# Minibinder variants against an archaeal PIN domain nuclease

Target, a PIN domain nuclease from Archaea: MKRKKFGGKRVYLIDTNIFLEVLLGRKNKEECISLFRMIERGEVKAFTTSFVIHSIEVIMDNFKKVNELKIFLEVVTEFKGLEIYSTDIEDEISAIDMMKEGLDFDDALQSYMATKLGAKIVSFDKHFDKVKGLDRVTPKDIVKNSNGL

Starting minibinder: NPPESEAEFERARDDFRAAYERRGLPAEDFDDLMRAVRNDPELRRAFRDAMRAYRRRGGDDDDDDDDGEISPLALLLVNLYLDDLIEERQAAQ

Backbone model:
């Protein structure tokens, strides 16, 4: 897979917890909604991974919110600024080396993919802060920077 | 009850139905949701207010959205909000 760049614009990778803040109505949902509005309109360009989507599917089923999951899956493909990157087995094997930094496989895959794509990871999980060469931001960081140009 | 409130609800309902239909979401799911909402005055107000609020988020850039078309994000947010409220009211019975 070739590395992607968007002409000098910042590239982001959206972690699972950002989606879940909205889908499960958690305390940071409003800042996540603000970010998703920008992504929906194409004002912010971001990736997420097929692994994140599958994680959401399992979690939403576990919370018995399958109808909400159906709507999410249908509408998320319409977000102009979002690309869902399909990880392959080679990516997943490479992510295992990242687990040596104390990350579980989830976080290791996200760290590897953010590095591969030259992206900042968007997440509330501070475990990413220990990953050398990886920048973690929150939705507020992105929304604030866009308003402060 | 006021006629304007009823007309606004019906318009919101029709816009919401069109959003389901445009995406091939099951009509039965829409009908079930509206059945829960239609005859509960507080749920009717919540639905109308959510449709208005989520349609207008993003300030001046919302003028690209027709009155008859809600954004994908708005469709998701209204569903999430109503499902939570309906569940809360059913649990209170």
């Amino acid at each position: 897979m070739k590395r992607k760049k968007f002409g000098g614009k910042r590239v982001y990778l959206i972690d699972t917890n950002i989606f879940l803040e909205v889908l499960l109505g958690r305390k940071n949902k409003e800042e996540c909604i603000s970010l998703f509005r920008m992504i929906e309109r194409g004002e912010v360009k971001a990736f997420t991974t097929s692994f994140v989507i599958h994680s959401i599917e399992v979690i939403m089923d576990n919370f018995k919110k399958v109808n909400e999951l159906k709507i999410f899956l249908e509408v998320v493909t319409e977000f102009k600024g979002l690309e869902i990157y399909s990880t392959d087995i080679e990516d997943e094997i490479s992510a295992i080396d990242m687990m040596k930094e104390g990350l579980d496989f989830d976080d290791a895959l996200q760290s590897y993919m953010a590095t591969k794509l030259g992206a900042k990871i968007v997440s509330f999980d501070k475990h990413f802060d220990k990953v050398k060469g990886l920048d973690r931001v929150t939705p507020k960081d992105i929304v604030k920077n866009s308003n402060g140009l | 009850n006021p006629p304007e409130s009823e007309a606004e609800f019906e318009r919101a309902r029709d816009d919401f139905r069109a959003a389901y239909e445009r995406r091939g979401l099951p009509a039965e799911d829409f009908d079930d949701l509206m059945r829960a909402v239609r005859n509960d005055p507080e749920l009717r107000r919540a639905f109308r207010d959510a449709m208005r609020a989520y349609r207008r988020r993003g300030g001046d850039d919302d003028d690209d959205d027709d009155d008859g078309e809600i954004s994908p994000l708005a469709l998701l947010l209204v569903n999430l909000y109503l499902d939570d409220l309906i569940e809360e009211r059913q649990a209170a019975q």

Every structure here, and every gain, loss or neutral effect, was computed rather than measured.

## Variant 1

The predicted binding call for the binder mutations Pro72 to Arg and Glu87 to Leu was a large loss. No reliable complex emerged. Pro72, at the start of binder helix 4, had rested against target Val75 and Glu78, while Glu87 only grazed target Lys65. The proline therefore seemed the costlier residue to lose.

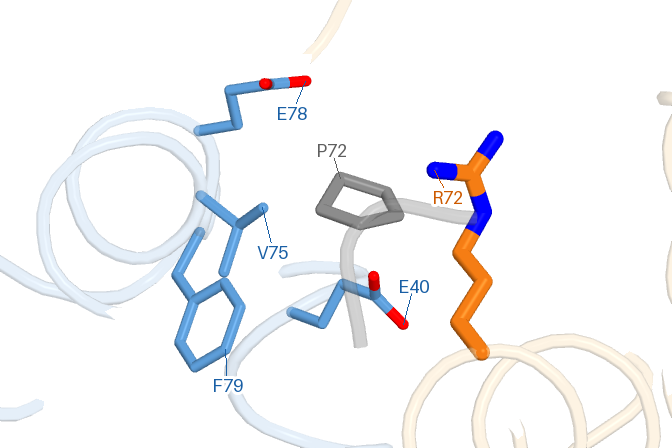
Binder Pro72 to Arg, overlaid on the earlier pose near target Glu40, Val75, Glu78 and Phe79, with the old side chain gray, the new one orange and target residues blue. In every panel, a dashed line is a polar contact in that particular model; the discussion ignores those that don't recur across predictions.

## Variant 2

With Tyr54 to Arg, Arg57 to Tyr, Asp62 to Ser and Leu80 to Met, the modelled hold was looser than that of the working design, still the starting sequence. In helix 3, Tyr57 stayed against target Arg37 but lost the arginine's salt bridge to target Glu30, a plausible cost. Met80 kept the leucine's partners, and positions 54 and 62 made no lasting contact.

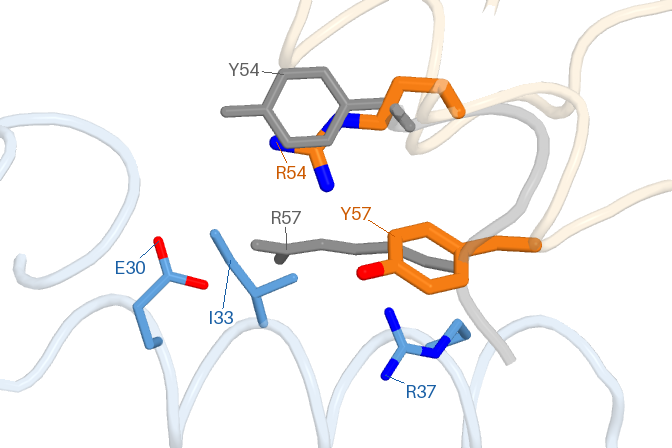
Binder Arg57 to Tyr and Tyr54 to Arg, with target Glu30, Ile33 and Arg37.

## Variant 3

Should Asp61 to Lys and Pro72 to Arg be made, the prediction ran, recognition would deteriorate sharply. Again the binder could not be placed reliably. Loop residue Asp61 had no lasting target contact, so suspicion fell on the mutation shared with variant 1. A long, charged arginine may be a poor substitute for a compact ring beside target Val75.

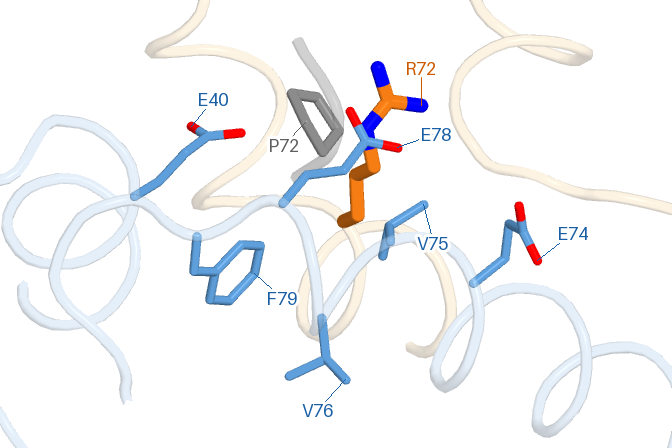
Binder Pro72 to Arg, overlaid on the earlier pose near target Glu40, Val75, Glu78 and Phe79.

## Variant 4

Together, Pro26 to Leu, Arg57 to Asn, Pro72 to Val and Glu87 to Lys greatly weakened predicted affinity. Asn57 no longer reached target Glu30 or Arg41, and position 26 remained marginal. However, Val72 added contacts with target Glu40 and Phe79, and Lys87 formed a salt bridge with target Glu68, so the contacts did not explain so large a drop.

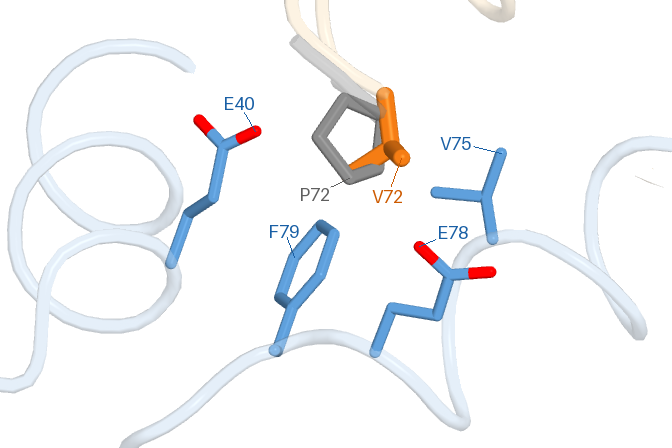
Binder Pro72 to Val, with target Glu40, Val75, Glu78 and Phe79.

## Variant 5

For Gly58 to Gln, Leu73 to Gly, Leu80 to Met and Glu87 to Leu, the computed call was much worse. There was no dependable binding mode. Leu73 had lain against target Phe36, Arg37 and Phe79. Glycine removed that hydrophobic side chain and tends to destabilize helices, making it the likeliest of the four causes.

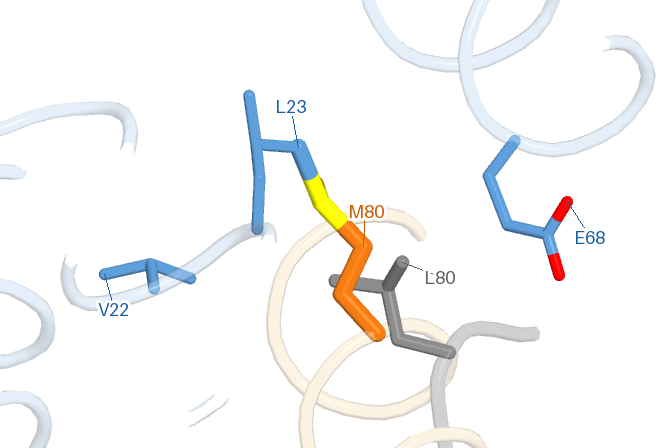
Binder Leu80 to Met, with target Val22, Leu23 and Glu68.

## Variant 6

With Arg23 to Lys, Asp61 to Asn, Leu76 to His and Leu77 to Pro, predicted binding was far lower. The complex was too uncertain to interpret. Leu76 had occupied a nonpolar patch of target Leu23, Ile71, Phe72 and Val75, and Leu77 had covered target Ile33. A polar histidine in that patch and a proline within helix 4 could each have been damaging.

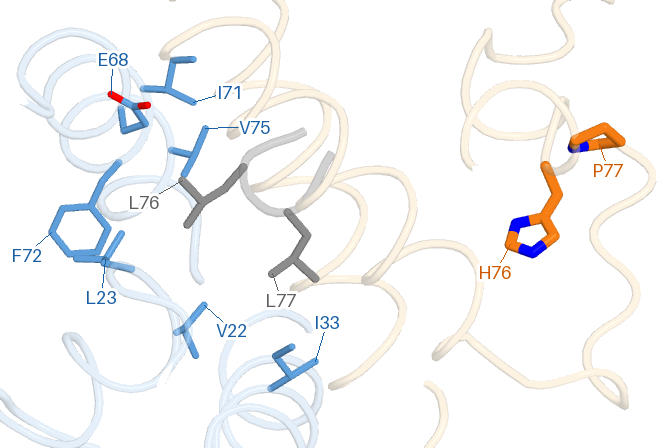
Binder Leu76 to His and Leu77 to Pro, overlaid on the earlier pose near target Leu23, Ile33, Ile71, Phe72 and Val75.

## Variant 7

The predicted binding call for Asp83 to Gly and Glu87 to Arg was a gain. Asp83 had pressed its negative charge against target Glu68. Glycine removed that charge, while Arg87 formed a salt bridge with the same glutamate, despite lying against the positive target Lys65. Better charge matching probably helped, though neither mutation was tested alone. This variant became the working design.

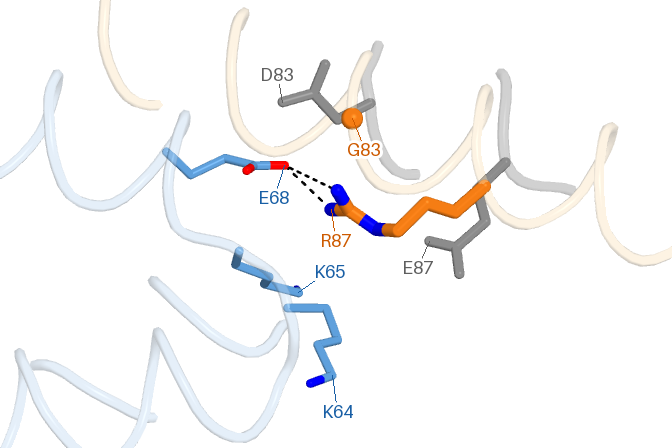
Binder Glu87 to Arg and Asp83 to Gly, with target Lys64, Lys65 and Glu68.

## Variant 8

Judged against the new working design, Leu77 to Trp with Leu80 to Tyr gave a far looser modelled hold. No trustworthy pose was found. The leucines had fitted against target Ile33 and against target Val22, Leu23 and Glu68, respectively. Two large aromatic rings may have kept helix 4 from seating.

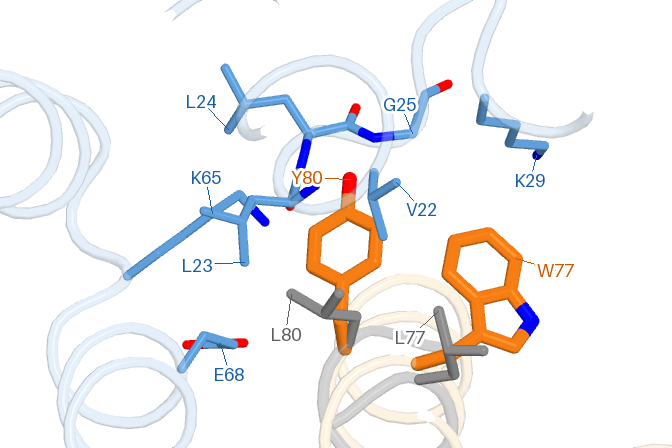
Binder Leu80 to Tyr and Leu77 to Trp, with target Val22, Leu23, Lys29 and Glu68.

## Variant 9

With Arg23 to Leu, Arg57 to Leu, Ser71 to Gly and Asp84 to Gln, recognition was expected to deteriorate. The leucines gave up salt bridges to target Glu78 and Glu30, and Gly71 lost the hydrogen bond to target Glu40. Gln84 reduced a salt bridge with target Lys65 to a hydrogen bond. These polar pairings appeared to matter collectively.

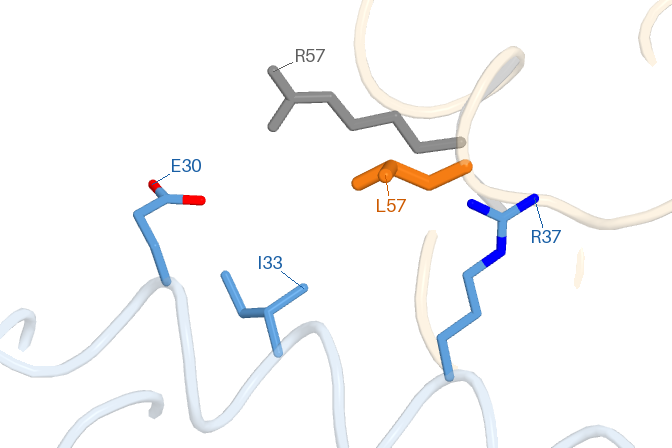
Binder Arg57 to Leu, with target Glu30, Ile33 and Arg37.

## Variant 10

The combination of Phe16 to Met, Arg57 to Gln, Ala74 to Thr and Asn79 to Ala improved predicted affinity. Gln57 traded the salt bridge with target Glu30 for hydrogen bonds to both Glu30 and Arg37, and Thr74 added another to target Arg37. Neutral polar groups may suit this site of mixed charge. Met16 stayed off the interface, and Ala79 largely withdrew from target Ile71. All four mutations were carried into the working design.

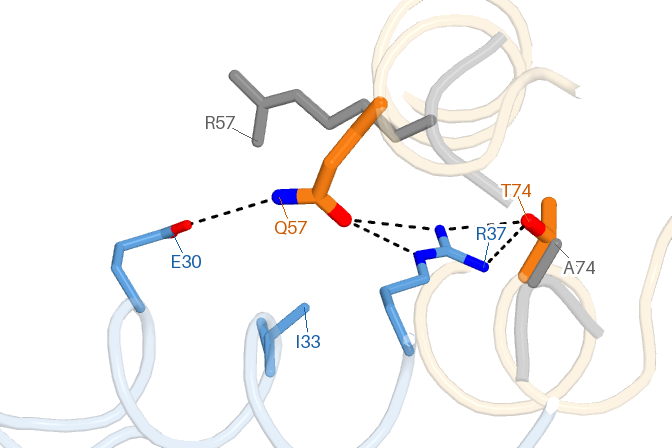
Binder Arg57 to Gln and Ala74 to Thr, with target Glu30, Ile33 and Arg37.

## Variant 11

Pro72 to Val, Leu77 to Trp, Ala79 to Leu and Arg87 to Lys drew a much worse computed call. Val72 kept only target Val75 of the proline's three partners, and Lys87 lost the salt bridge to target Glu68. Trp77 additionally reached target Val22, while Leu79 added nothing. Binder Asp29 also lost its salt bridge to target Lys70, suggesting a shifted fit.

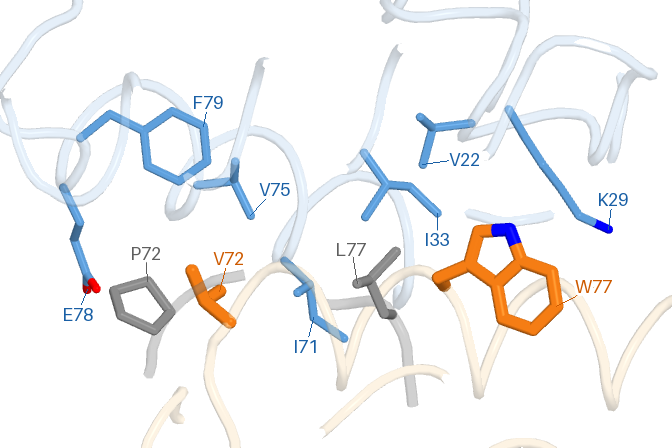
Binder Pro72 to Val and Leu77 to Trp, with target Val22, Ile33, Val75 and Glu78.

## Variant 12

For Tyr20 to Asp, Arg23 to Lys, Leu25 to Asn and Ser71 to Lys, predicted binding was much lower. Asp20 made no lasting contact. Lys23, though still positive, lost target Glu74 and Glu78, and polar Asn25 left target Lys70 and Ile71. Lys71 gave up the serine's hydrogen bonds to target Arg37 and Glu40. Much of the support around helix 4 thus seemed to go at once.

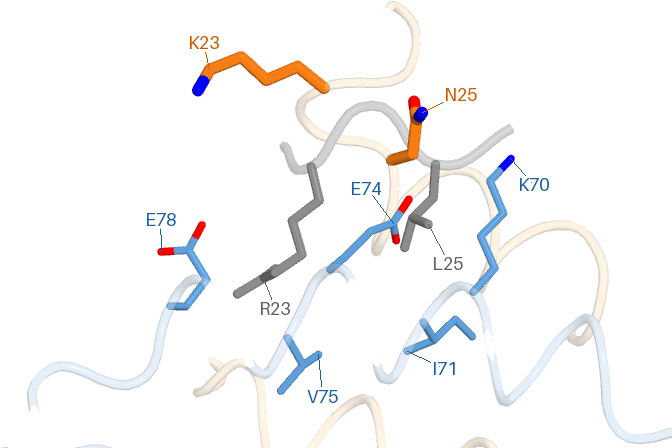
Binder Leu25 to Asn and Arg23 to Lys, with target Lys70, Ile71, Glu74 and Glu78.

## Variant 13

The predicted binding call for Gln57 to Tyr and Asp84 to Tyr was a large loss. Tyr57 lost the hydrogen bonds to target Glu30 and Arg37, and Tyr84 lost the salt bridge to target Lys65. Neither ring found substantial packing in exchange, which probably explained the drop.

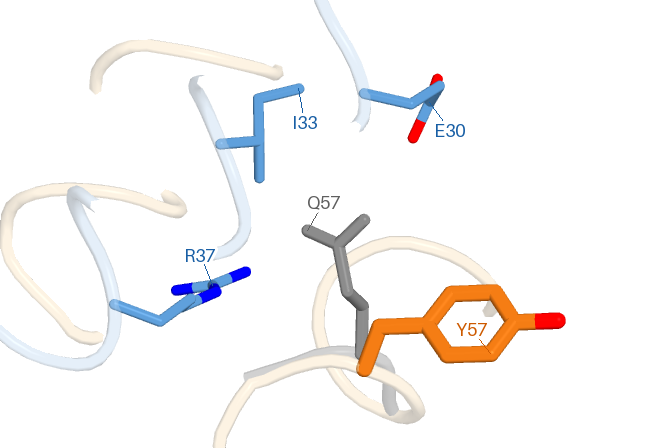
Binder Gln57 to Tyr, with target Glu30, Ile33 and Arg37.

## Variant 14

Leu75 to Phe with Leu80 to Val left the modelled hold neither clearly firmer nor looser. Phe75 still met target Ile71, and Val80 kept target Leu23 and Glu68 but lost Val22. Both positions appeared to tolerate these nonpolar swaps, even though binder Gln57 lost its bond to target Glu30. The working design was unchanged.

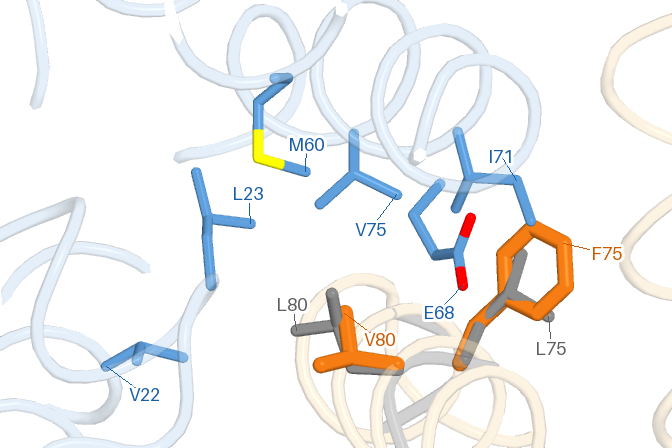
Binder Leu80 to Val and Leu75 to Phe, with target Val22, Leu23, Glu68 and Ile71.

## Variant 15

Should Asp29 to Glu, Leu73 to Ala, Ala79 to Arg and Leu80 to Gln be made, recognition was predicted to deteriorate severely. No credible complex formed. Alanine probably left target Phe36 and Phe79 uncovered, while glutamine brought a polar group to target Val22 and Leu23. The other two mutations could not be judged separately.

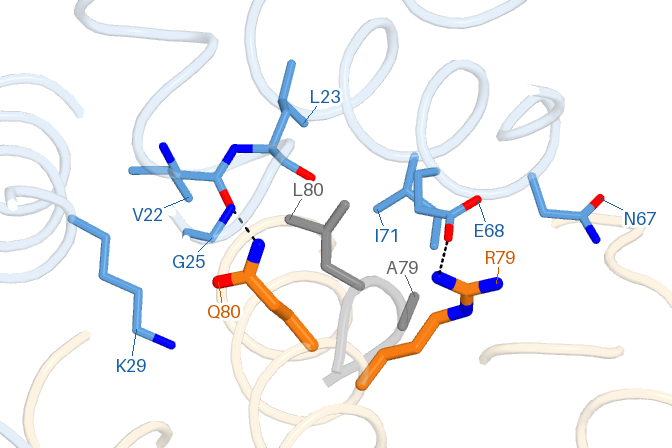
Binder Leu80 to Gln and Ala79 to Arg, with target Val22, Leu23, Glu68 and Ile71.

## Variant 16

Asp29 to Thr, Leu73 to Ile, Leu77 to Phe and Leu80 to Phe together weakened predicted affinity. Thr29 lost the salt bridge to target Lys70, and Ile73 left target Phe79 while gaining Ile33. Both phenylalanines touched more of the target, but binder Pro72 came away from target Val75 and Glu78. The added bulk may have displaced helix 4.

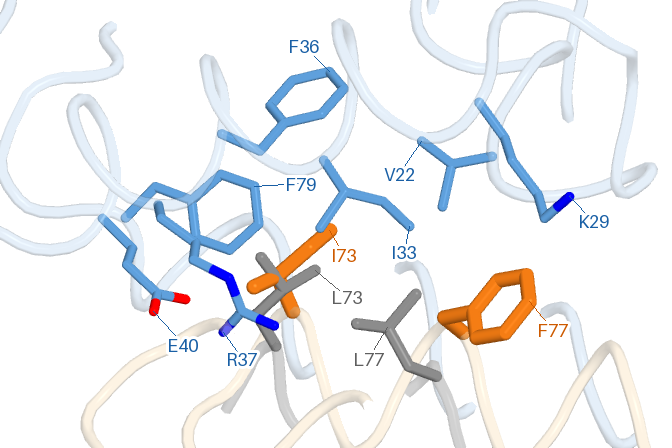
Binder Leu73 to Ile and Leu77 to Phe, with target Val22, Ile33, Phe36 and Phe79.

## Variant 17

For Leu73 to Arg and Leu77 to Tyr, the computed call was far worse. Arg73 formed a salt bridge with target Glu40 but abandoned target Phe36, Arg37 and Phe79. Tyr77 added target Val22, while binder Tyr54 and Gln57 lost their hydrogen bonds to the target. One new charge pair apparently could not offset these losses.

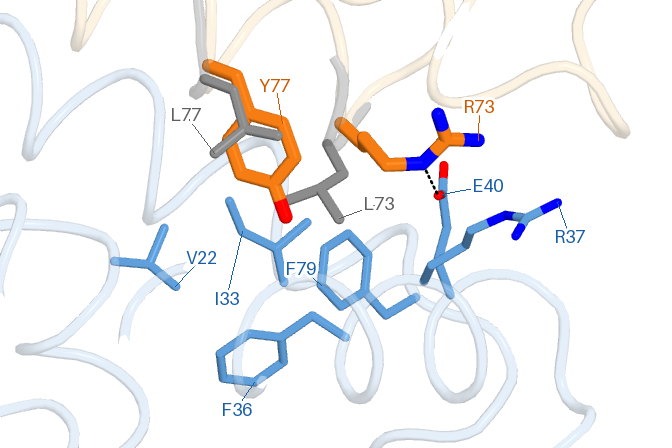
Binder Leu73 to Arg and Leu77 to Tyr, with target Val22, Ile33, Phe36, Glu40 and Phe79.

## What the predictions favored

The best design was variant 10, which also carried the two mutations of variant 7. It was predicted to bind far better than the starting design, through a confidently modelled interface.

Final sequence: NPPESEAEFERARDDMRAAYERRGLPAEDFDDLMRAVRNDPELRRAFRDAMRAYRRQGGDDDDDDDDGEISPLTLLLVALYLGDLIRERQAAQ

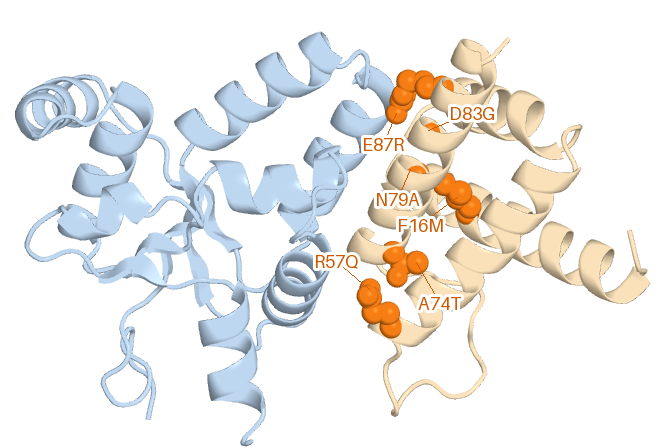
The final complex, with the target pale blue, the binder pale orange and side chains that differ from the start as orange spheres.

The predictions favored a compact hydrophobic face on binder helix 4: Pro72 against target Val75, Leu73 against Phe36 and Phe79, Leu76 against Leu23, Ile71, Phe72 and Val75, Leu77 against Ile33, and Leu80 against Val22 and Leu23. Valine at 80 was tolerated alongside phenylalanine at 75.

Around this core, they favored matched charges, pairing binder Arg23, Asp29, Asp84 and Arg87 with target Glu78, Lys70, Lys65 and Glu68, respectively, with no acid at binder position 83. Neutral hydrogen bonders, binder Gln57, Ser71 and Thr74, suited the patch of target Glu30, Arg37 and Glu40.

Every variant that replaced Pro72 or Leu73, put an aromatic ring at 57 or 77, or brought a polar residue to 76 or 80 was predicted to bind worse. Because mutations always came in groups, these remained inferences about single positions, but the predictions favored leaving the core intact and tuning the polar residues around it.